The target is a DUF5062 family protein from Motilimonas, possibly a single domain of it. Its binding site spans a glycine-containing loop and the neighboring helices, where tyrosines and aliphatic side chains lie beside charged ones.

The target sequence is: MKKVKNEAQLLKKALEIGLKYAAQRGYGQLEKYVTQKDKVEVVYRLLVQDKQITPLPADKEDSQQLKHKLIIWISKMLPADHELLK

The starting design, a 92-residue minibinder, is: PSLKEIASMSKRDRFREVKRIMRRRLGGGAYVPSFSEATSLLEEEIGESVSSLSESDQHLVMSALARFMIKALGNPNFFASEEDGYSEDDDQ

Predicted complex (target, then binder):
Amino acid sequence: MKKVKNEAQLLKKALEIGLKYAAQRGYGQLEKYVTQKDKVEVVYRLLVQDKQITPLPADKEDSQQLKHKLIIWISKMLPADHELLK
Amino acid sequence: PSLKEIASMSKRDRFREVKRIMRRRLGGGAYVPSFSEATSLLEEEIGESVSSLSESDQHLVMSALARFMIKALGNPNFFASEEDGYSEDDDQ
Repeated sequence: MKKVKNEAQLLKKALEIGLKYAAQRGYGQLEKYVTQKDKVEVVYRLLVQDKQITPLPADKEDSQQLKHKLIIWISKMLPADHELLK
Repeated sequence: PSLKEIASMSKRDRFREVKRIMRRRLGGGAYVPSFSEATSLLEEEIGESVSSLSESDQHLVMSALARFMIKALGNPNFFASEEDGYSEDDDQ
């Protein structure tokens, strides 16, 4: 089974940028008290709150779907020629 | 209860106690405070600084607060709800 290229690196970039965004909204210290699953969740919820992404249906909010939404989000935010988007 | 007593609770009970305090302090409105504001409200209600705890106990208390804030952020009615909102995934 072939992995989608750079998904893990894209998620890492999404969390890097997303947690800086969270810090600007006053959630900067939260990251040291939560799991990686929670970091994905807080970035997701802030992006939905600020209308940067559309929310998943409540019955589809599992960990993999949340990660996928963040990967799509960061793919749109990065320059089209970014190494991770090749 | 004291911060040390909260730290000594089960994960579910820590979350419930933090939610109870936050609902009392915030009055059930739709406002979601920053994490630093929420920390101050918790400290004011209890009359203790979280920094007075051991690092382990501090982490337990602050993790419960962080989980509460994440849940509240995704559901503005969560502050007004009397449901505990605890996720069973945290028990497993």

All structures and binding effects described here are predicted by computation, not measured. Each variant is made from, and compared with, the best design so far, called the baseline. Residues belong to the binder unless identified as the target's.

If Phe35 to Leu and Leu73 to Ala were made, would binding suffer? Phe35, in helix 3, shares a backbone hydrogen bond with target Gly26 and rests against target Gln29, Leu30 and Tyr33. Leu73, in helix 4, meets target Arg45 and Leu46.

Yes, predicted binding suffers, and the baseline stays. No reliable pose emerges. Both changes remove nonpolar surface, a plausible cause, though their effects cannot be separated here.

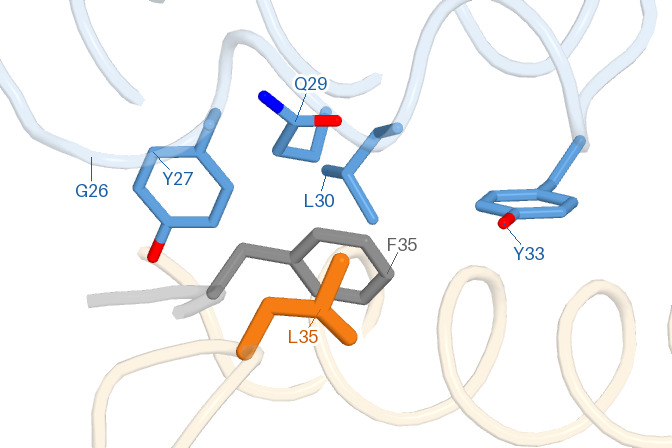
Phe35 to Leu, with the old side chain gray, the new one orange, and target residues including Gly26, Leu30 and Tyr33 blue. In every panel, a dashed line is a polar contact in that particular model; the text follows the consensus of the predictions, so the two can differ.

Does the variant with Met62 to Gln and Met69 to Val bind more tightly than the baseline? These helix 4 methionines lie against target Tyr33 and Tyr27, respectively.

No, computed binding is essentially unchanged, and neither change is kept. Each replacement reaches the same tyrosine, suggesting that neither contact specifically needs methionine.

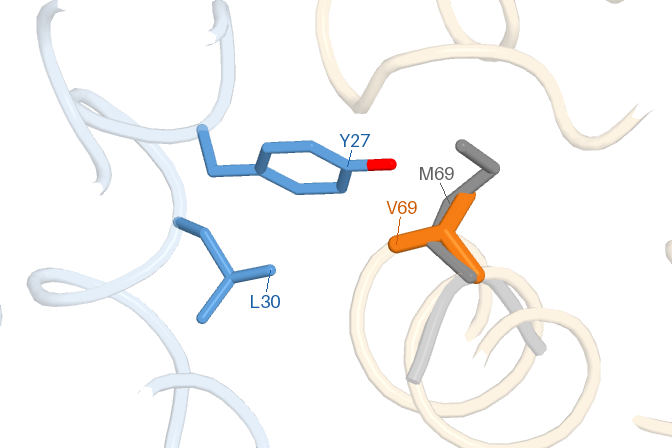
Met69 to Val beside target Tyr27 and Leu30.

Would Pro33 to Leu and His59 to Ser be worth keeping? Pro33, in a loop, grazes target Tyr27, while His59, in helix 4, leans on target Tyr33.

Not especially; predicted binding barely changes, so the baseline stands. Leu33 remains marginal and the shorter Ser59 only brushes target Tyr33, so the histidine's contact may contribute little here.

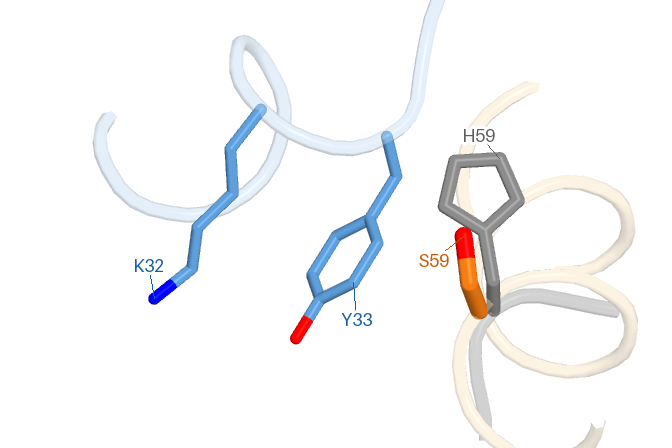
His59 to Ser beside target Lys32 and Tyr33.

Where does the variant with Ala66 to Leu and Leu73 to Trp stand? Along helix 4, Ala66 sits against target Leu30, and Leu73 against target Arg45 and Leu46.

It is predicted to fall far behind the baseline and is discarded. The binder cannot be placed with confidence. Both side chains grow, so one or both may crowd the helix off the target.

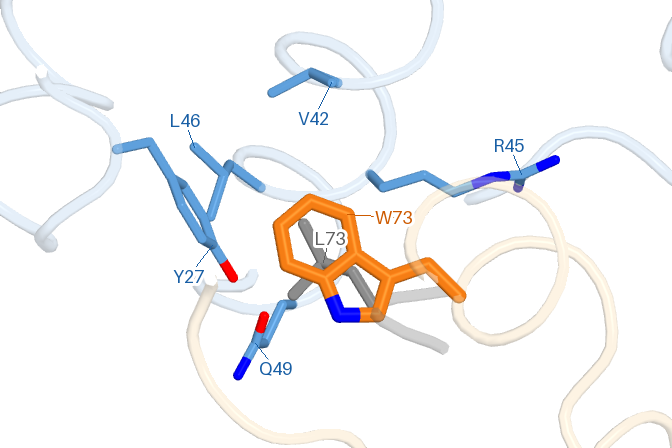
Leu73 to Trp among target Tyr27, Val42, Arg45 and Leu46.

Do Ser63 to Gly and Arg67 to Lys tighten binding? In helix 4, Ser63 hydrogen-bonds to the backbone of target Tyr33, and Arg67 forms a salt bridge with target Asp38.

No, the variant is modelled to bind about as tightly, and is not adopted. Lys67 preserves the positive charge and the salt bridge. Gly63 loses the hydrogen bond, which appears dispensable in this pairing.

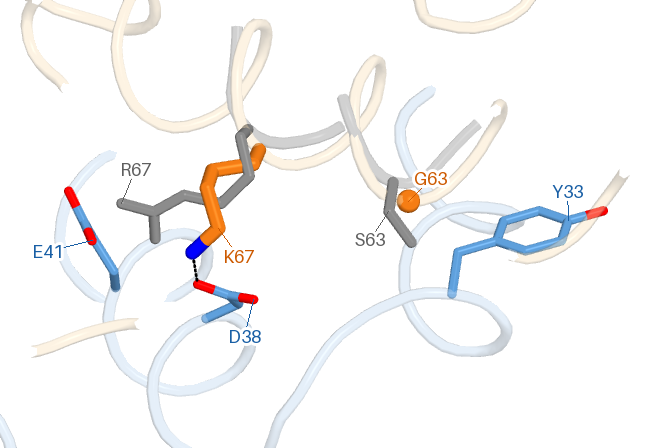
Arg67 to Lys and Ser63 to Gly with target Tyr33, Asp38 and Glu41.

Would binding suffer with Ser36 to Asp in helix 3 and Gln58 to Lys in helix 4? Neither original residue touches the target consistently.

No, predicted binding actually improves, and both changes enter the baseline. Asp36 settles against target Gly26 with a backbone-to-backbone hydrogen bond, while Lys58 just reaches target Tyr33. Aspartate often stabilizes the first turn of a helix and might position the backbone here, but its contribution is not isolated.

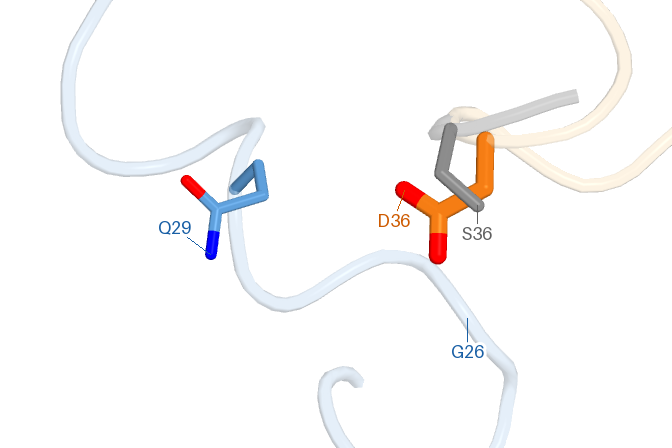
Ser36 to Asp beside target Gly26 and Gln29.

Does the Met69 to Ala variant hold the target more tightly than the baseline does? The methionine extends from helix 4 onto target Tyr27.

Yes, it is predicted to bind more tightly, and Ala69 is carried forward. Alanine hardly contacts that tyrosine, Pro33 loses a backbone hydrogen bond to it, and Lys71 comes near the like-charged target Arg45. These contacts do not explain the gain; perhaps a small side chain lets the helix seat more comfortably.

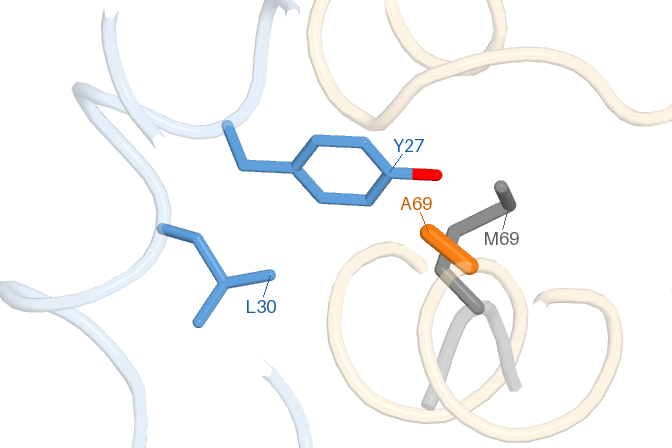
Met69 to Ala beside target Tyr27 and Leu30.

If Leu73 to Phe were adopted, would it be worth keeping? Leu73 now contacts target Tyr27, Arg45 and Leu46, with a backbone hydrogen bond to that arginine.

No, computed binding declines, so leucine stays. Phe73 lies against target Arg45, Leu46 and Gln49, giving up the tyrosine contact and the hydrogen bond. Although Lys71 is no longer close to the arginine, the larger, flat ring apparently fits this patch less well.

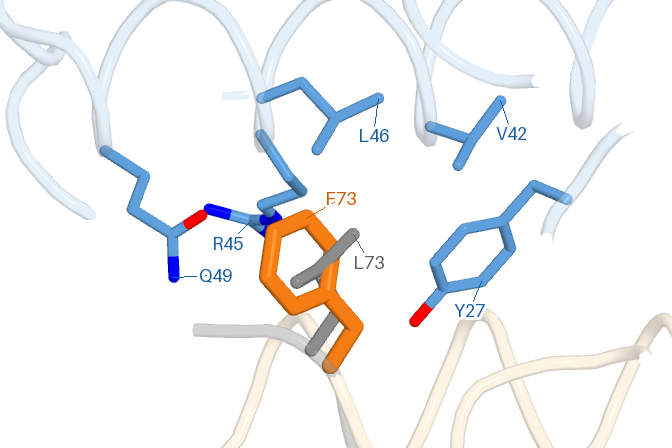
Leu73 to Phe among target Tyr27, Arg45, Leu46 and Gln49.

Where does a variant combining Pro33 to His, Asp36 to Glu, Met62 to Val and Asp89 to Ala stand? Pro33 skims target Tyr27, Asp36 hydrogen-bonds to target Gly26, Met62 meets target Tyr33, and Asp89, in the tail, has no persistent partner.

Behind the baseline in predicted binding, so nothing is kept. Glu36 loses the backbone bond and Phe35 leaves target Tyr33, though Val62 still meets it. His33 and Ala89 make only glancing contacts. Loosening around the target's loop may outweigh a new salt bridge from Asp90 to target Lys37.

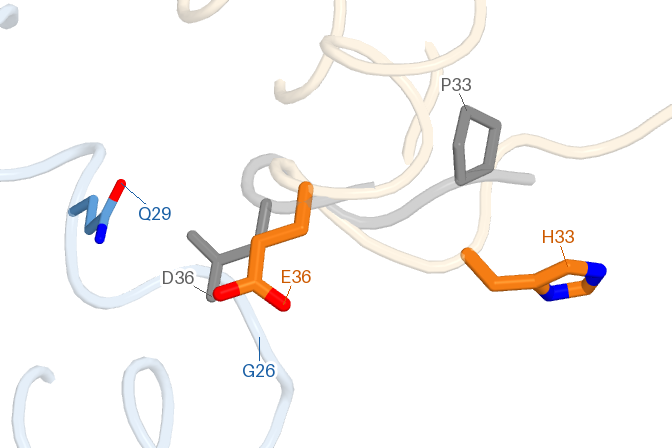
Asp36 to Glu and Pro33 to His with target Gly26 and Gln29.

Does the variant with Ser34 to Thr and Asp36 to His bind more tightly? Ser34, in the loop before helix 3, lies along target Gly26 and Tyr27, and Asp36 pairs with that glycine's backbone.

Yes, modelled binding is tighter, making this the baseline. Thr34 keeps serine's contacts. His36 retains the backbone bond and also rests on target Gly28, hydrogen-bonding to its backbone, while Phe35 loses touch with target Gln29. Fuller coverage of the exposed loop may help, though either change could be responsible.

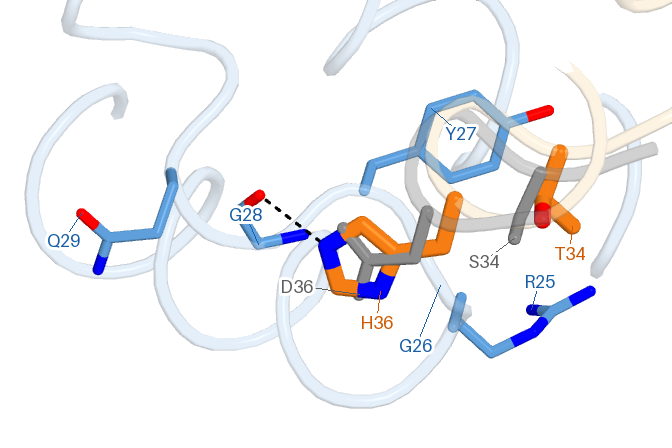
Asp36 to His and Ser34 to Thr along target Gly26, Tyr27 and Gly28.

If Phe35 to Leu, Ala66 to Leu, Ile70 to Thr and Asp89 to Leu were made, would binding suffer? Phe35 meets target Tyr27, Leu30 and Tyr33, and Ala66 shares that leucine. Ile70, in helix 4, spans target Leu30, Asp38, Glu41 and Val42, while Asp89 currently forms a salt bridge with target Lys37.

Yes, predicted binding suffers greatly, and the baseline is retained. Without a dependable pose, the cause is uncertain. Lost nonpolar surface at 35 and 70, crowding at 66 and the missing charge could all contribute.

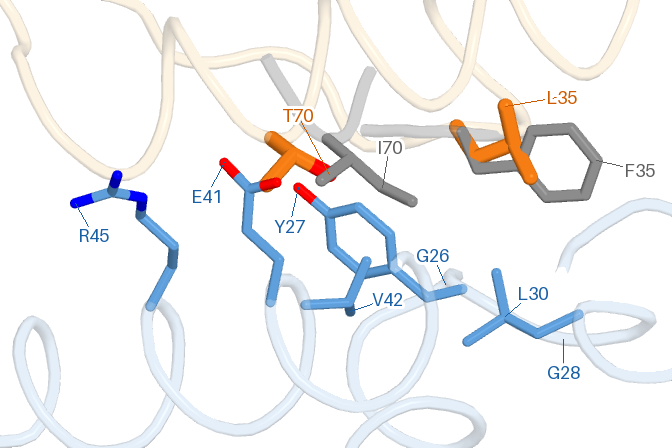
Ile70 to Thr and Phe35 to Leu with target Tyr27, Leu30, Glu41 and Val42.

Does Phe35 to Leu alone give tighter binding than the baseline? The ring lies among target Tyr27, Leu30 and Tyr33, and the backbone bonds to target Gly26.

No, computed binding is weaker, and Phe35 stays. Leu35 keeps these contacts except for target Tyr33. Elsewhere, His36 stops resting on target Gly28, and Leu73 loses its hydrogen bond to target Arg45. This single change suggests that the ring's reach matters beyond simply being hydrophobic.

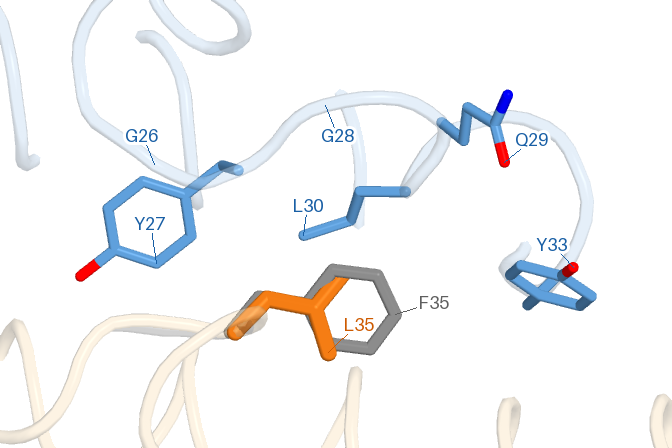
Phe35 to Leu among target Gly26, Tyr27, Leu30 and Tyr33.

Would Ala66 to Arg, Arg67 to Gln, Ile70 to Met and Leu73 to Ile be worth adopting together? On this face of helix 4, Ala66 and Ile70 share target Leu30, Arg67 lightly touches target Asp38, and Leu73 covers target Tyr27, Arg45 and Leu46.

No, predicted binding declines sharply, and all are dropped. No trustworthy arrangement is found. A long, charged arginine probably suits target Leu30 poorly, but the other changes may also spoil the fit.

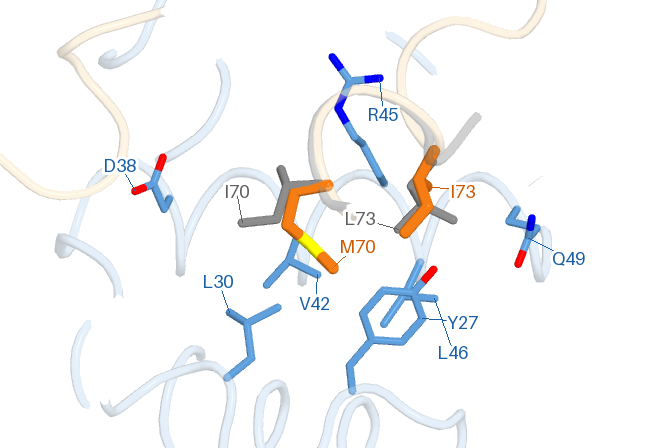
Leu73 to Ile and Ile70 to Met, overlaid on the baseline's pose, with target Leu30, Val42, Arg45 and Leu46.

Where do Ala30 to Pro, His36 to Asp, Gly74 to Ala and Asp91 to Leu place the design? His36 engages target Gly26 and Gly28, and Asp91 in the tail grazes target Thr35. Ala30 in a loop and Gly74 in helix 4 lack stable contacts.

Ahead of the baseline in predicted binding, so all are kept. Ala74 now meets target Arg45, Thr34 hydrogen-bonds to the backbone of target Gly26, Phe35 regains target Gln29, and Leu73 reaches target Val42. Asp36 holds only target Gly26, Ser63 and Leu73 lose their hydrogen bonds to the target, and Pro30 and Leu91 make no lasting contact. Alanine's added methyl and preference for helices might help, but no change is isolated.

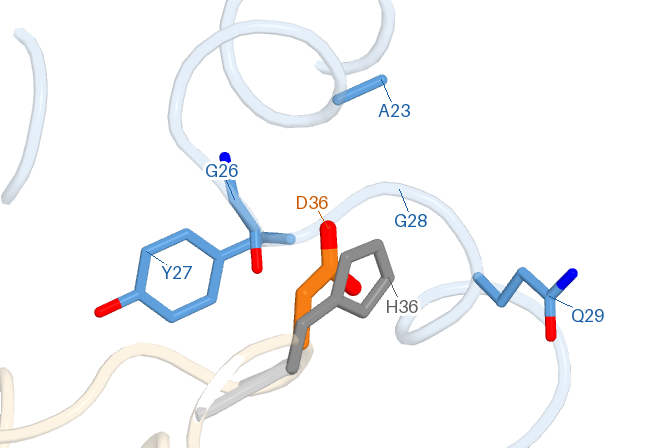
His36 to Asp beside target Gly26, Tyr27 and Gly28.

Does the Ser63 to Ala variant bind more tightly than this baseline? Ser63, in helix 4, now only brushes target Tyr33.

No, it is expected to bind less tightly, so serine remains. Ala63 makes the same faint contact, while Ile70 loses target Val42. The local contacts offer little explanation, and since glycine is tolerated in an earlier pairing, a subtle shift of the helix seems likelier than a strict need for the hydroxyl.

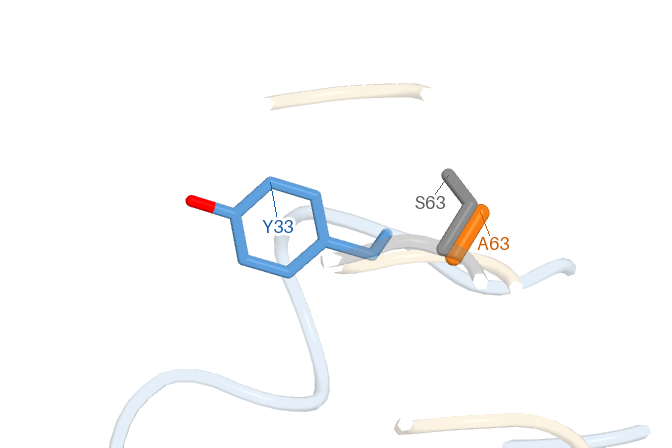
Ser63 to Ala beside target Tyr33.

Would binding suffer with Thr34 to Gln and Phe35 to Tyr? Both residues hydrogen-bond to target Gly26 and contact target Tyr27, and Phe35 also meets target Gln29, Leu30 and Tyr33.

Yes, modelled binding suffers severely, and neither change is kept. The binder adopts another pose, with Gln34 against target Gln24, and Tyr35 making a backbone hydrogen bond to that glutamine and leaning on target Arg25. The original fit may not accommodate the added hydroxyl, the longer side chain at 34, or both.

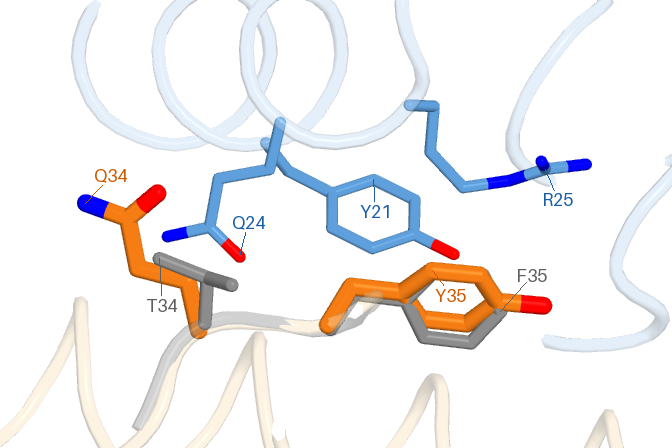
Phe35 to Tyr and Thr34 to Gln near target Tyr21, Gln24 and Arg25, with the baseline overlaid on the variant's pose.

Is binding tighter with Thr34 to Pro and His59 to Lys? Thr34 lies along target Gly26 and Tyr27, hydrogen-bonding to the glycine's backbone, and His59 rests on target Tyr33.

No, predicted binding is weaker, and the baseline holds. Pro34 keeps the packing but cannot donate a hydrogen bond, Lys59 scarcely reaches its tyrosine, and Leu73 loses target Val42. Asp36 gains contacts with target Tyr27 and Gln29, apparently without compensating. Given the earlier tolerance of Ser59, proline is the likelier cause, though this is not isolated.

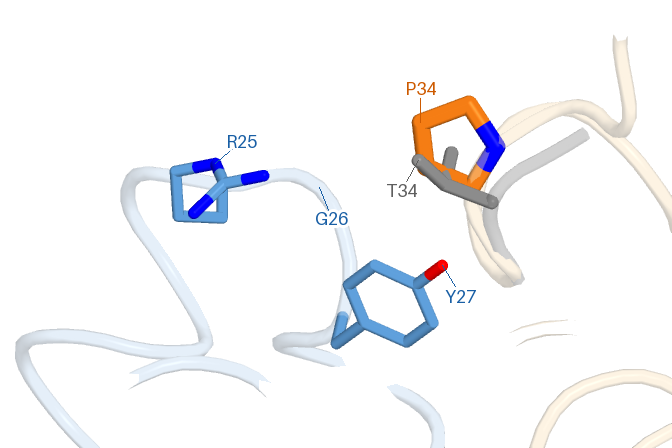
Thr34 to Pro beside target Arg25, Gly26 and Tyr27.

If Pro33 to Glu and Ala69 to Lys were adopted, would they be worth keeping? Both residues lightly touch target Tyr27, and Ala69 also skims target Leu30.

No, computed binding falls steeply, and both are rejected. The binder sits differently, with Lys69 against target Tyr21 and Gln24 and hydrogen-bonded to the latter, which Glu33 grazes. A long, charged side chain probably fits poorly in alanine's nonpolar surroundings, although Glu33 may share the responsibility.

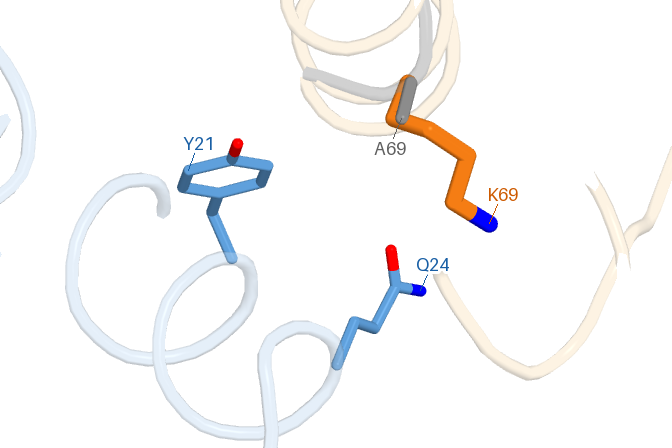
Ala69 to Lys near target Tyr21 and Gln24, with the baseline overlaid on the variant's pose.

The best design overall differs from the start by Ala30 to Pro, Ser34 to Thr, Ser36 to Asp, Gln58 to Lys, Met69 to Ala, Gly74 to Ala and Asp91 to Leu. It is predicted to bind far better than the starting design, with a confidently modelled interface.

Its sequence is: PSLKEIASMSKRDRFREVKRIMRRRLGGGPYVPTFDEATSLLEEEIGESVSSLSESDKHLVMSALARFAIKALANPNFFASEEDGYSEDDLQ

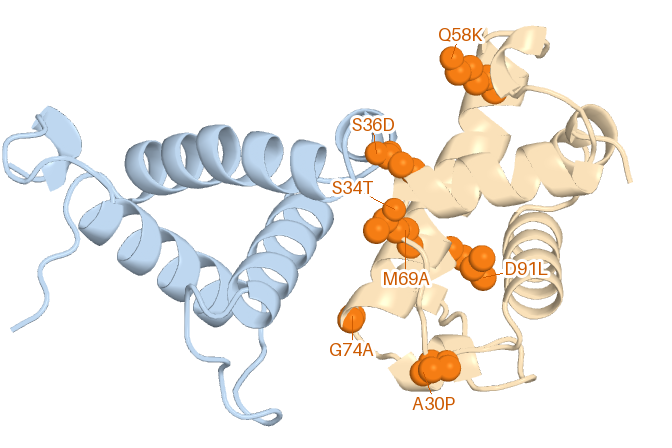
The final complex, with the target pale blue, the binder pale orange, and side chains that differ from the start as orange spheres.

The predictions favor a binder that follows the target's loop while laying a helix across the adjacent nonpolar surface. Positions 34 to 36 hydrogen-bond to the backbone of target Gly26, with a small hydroxyl-bearing residue at 34, aspartate or histidine at 36, and phenylalanine at 35 spanning target Tyr27, Leu30 and Tyr33. On helix 4, the favored pattern is aliphatic Ile70 and Leu73, together covering target Leu30, Val42, Arg45 and Leu46, with small alanines at 66, 69 and 74. A positive residue at 67 pairs with target Asp38, serine is preferred to alanine at 63, and positions 59 and 62 beside target Tyr33 appear more forgiving.

The predictions argue against leucine at 35 and phenylalanine at 73. Less certainly, because these changes come in combinations, they also disfavor proline or glutamine at 34, tyrosine at 35, bulk or charge at 66 and 69, and other replacements for Ile70 and Leu73.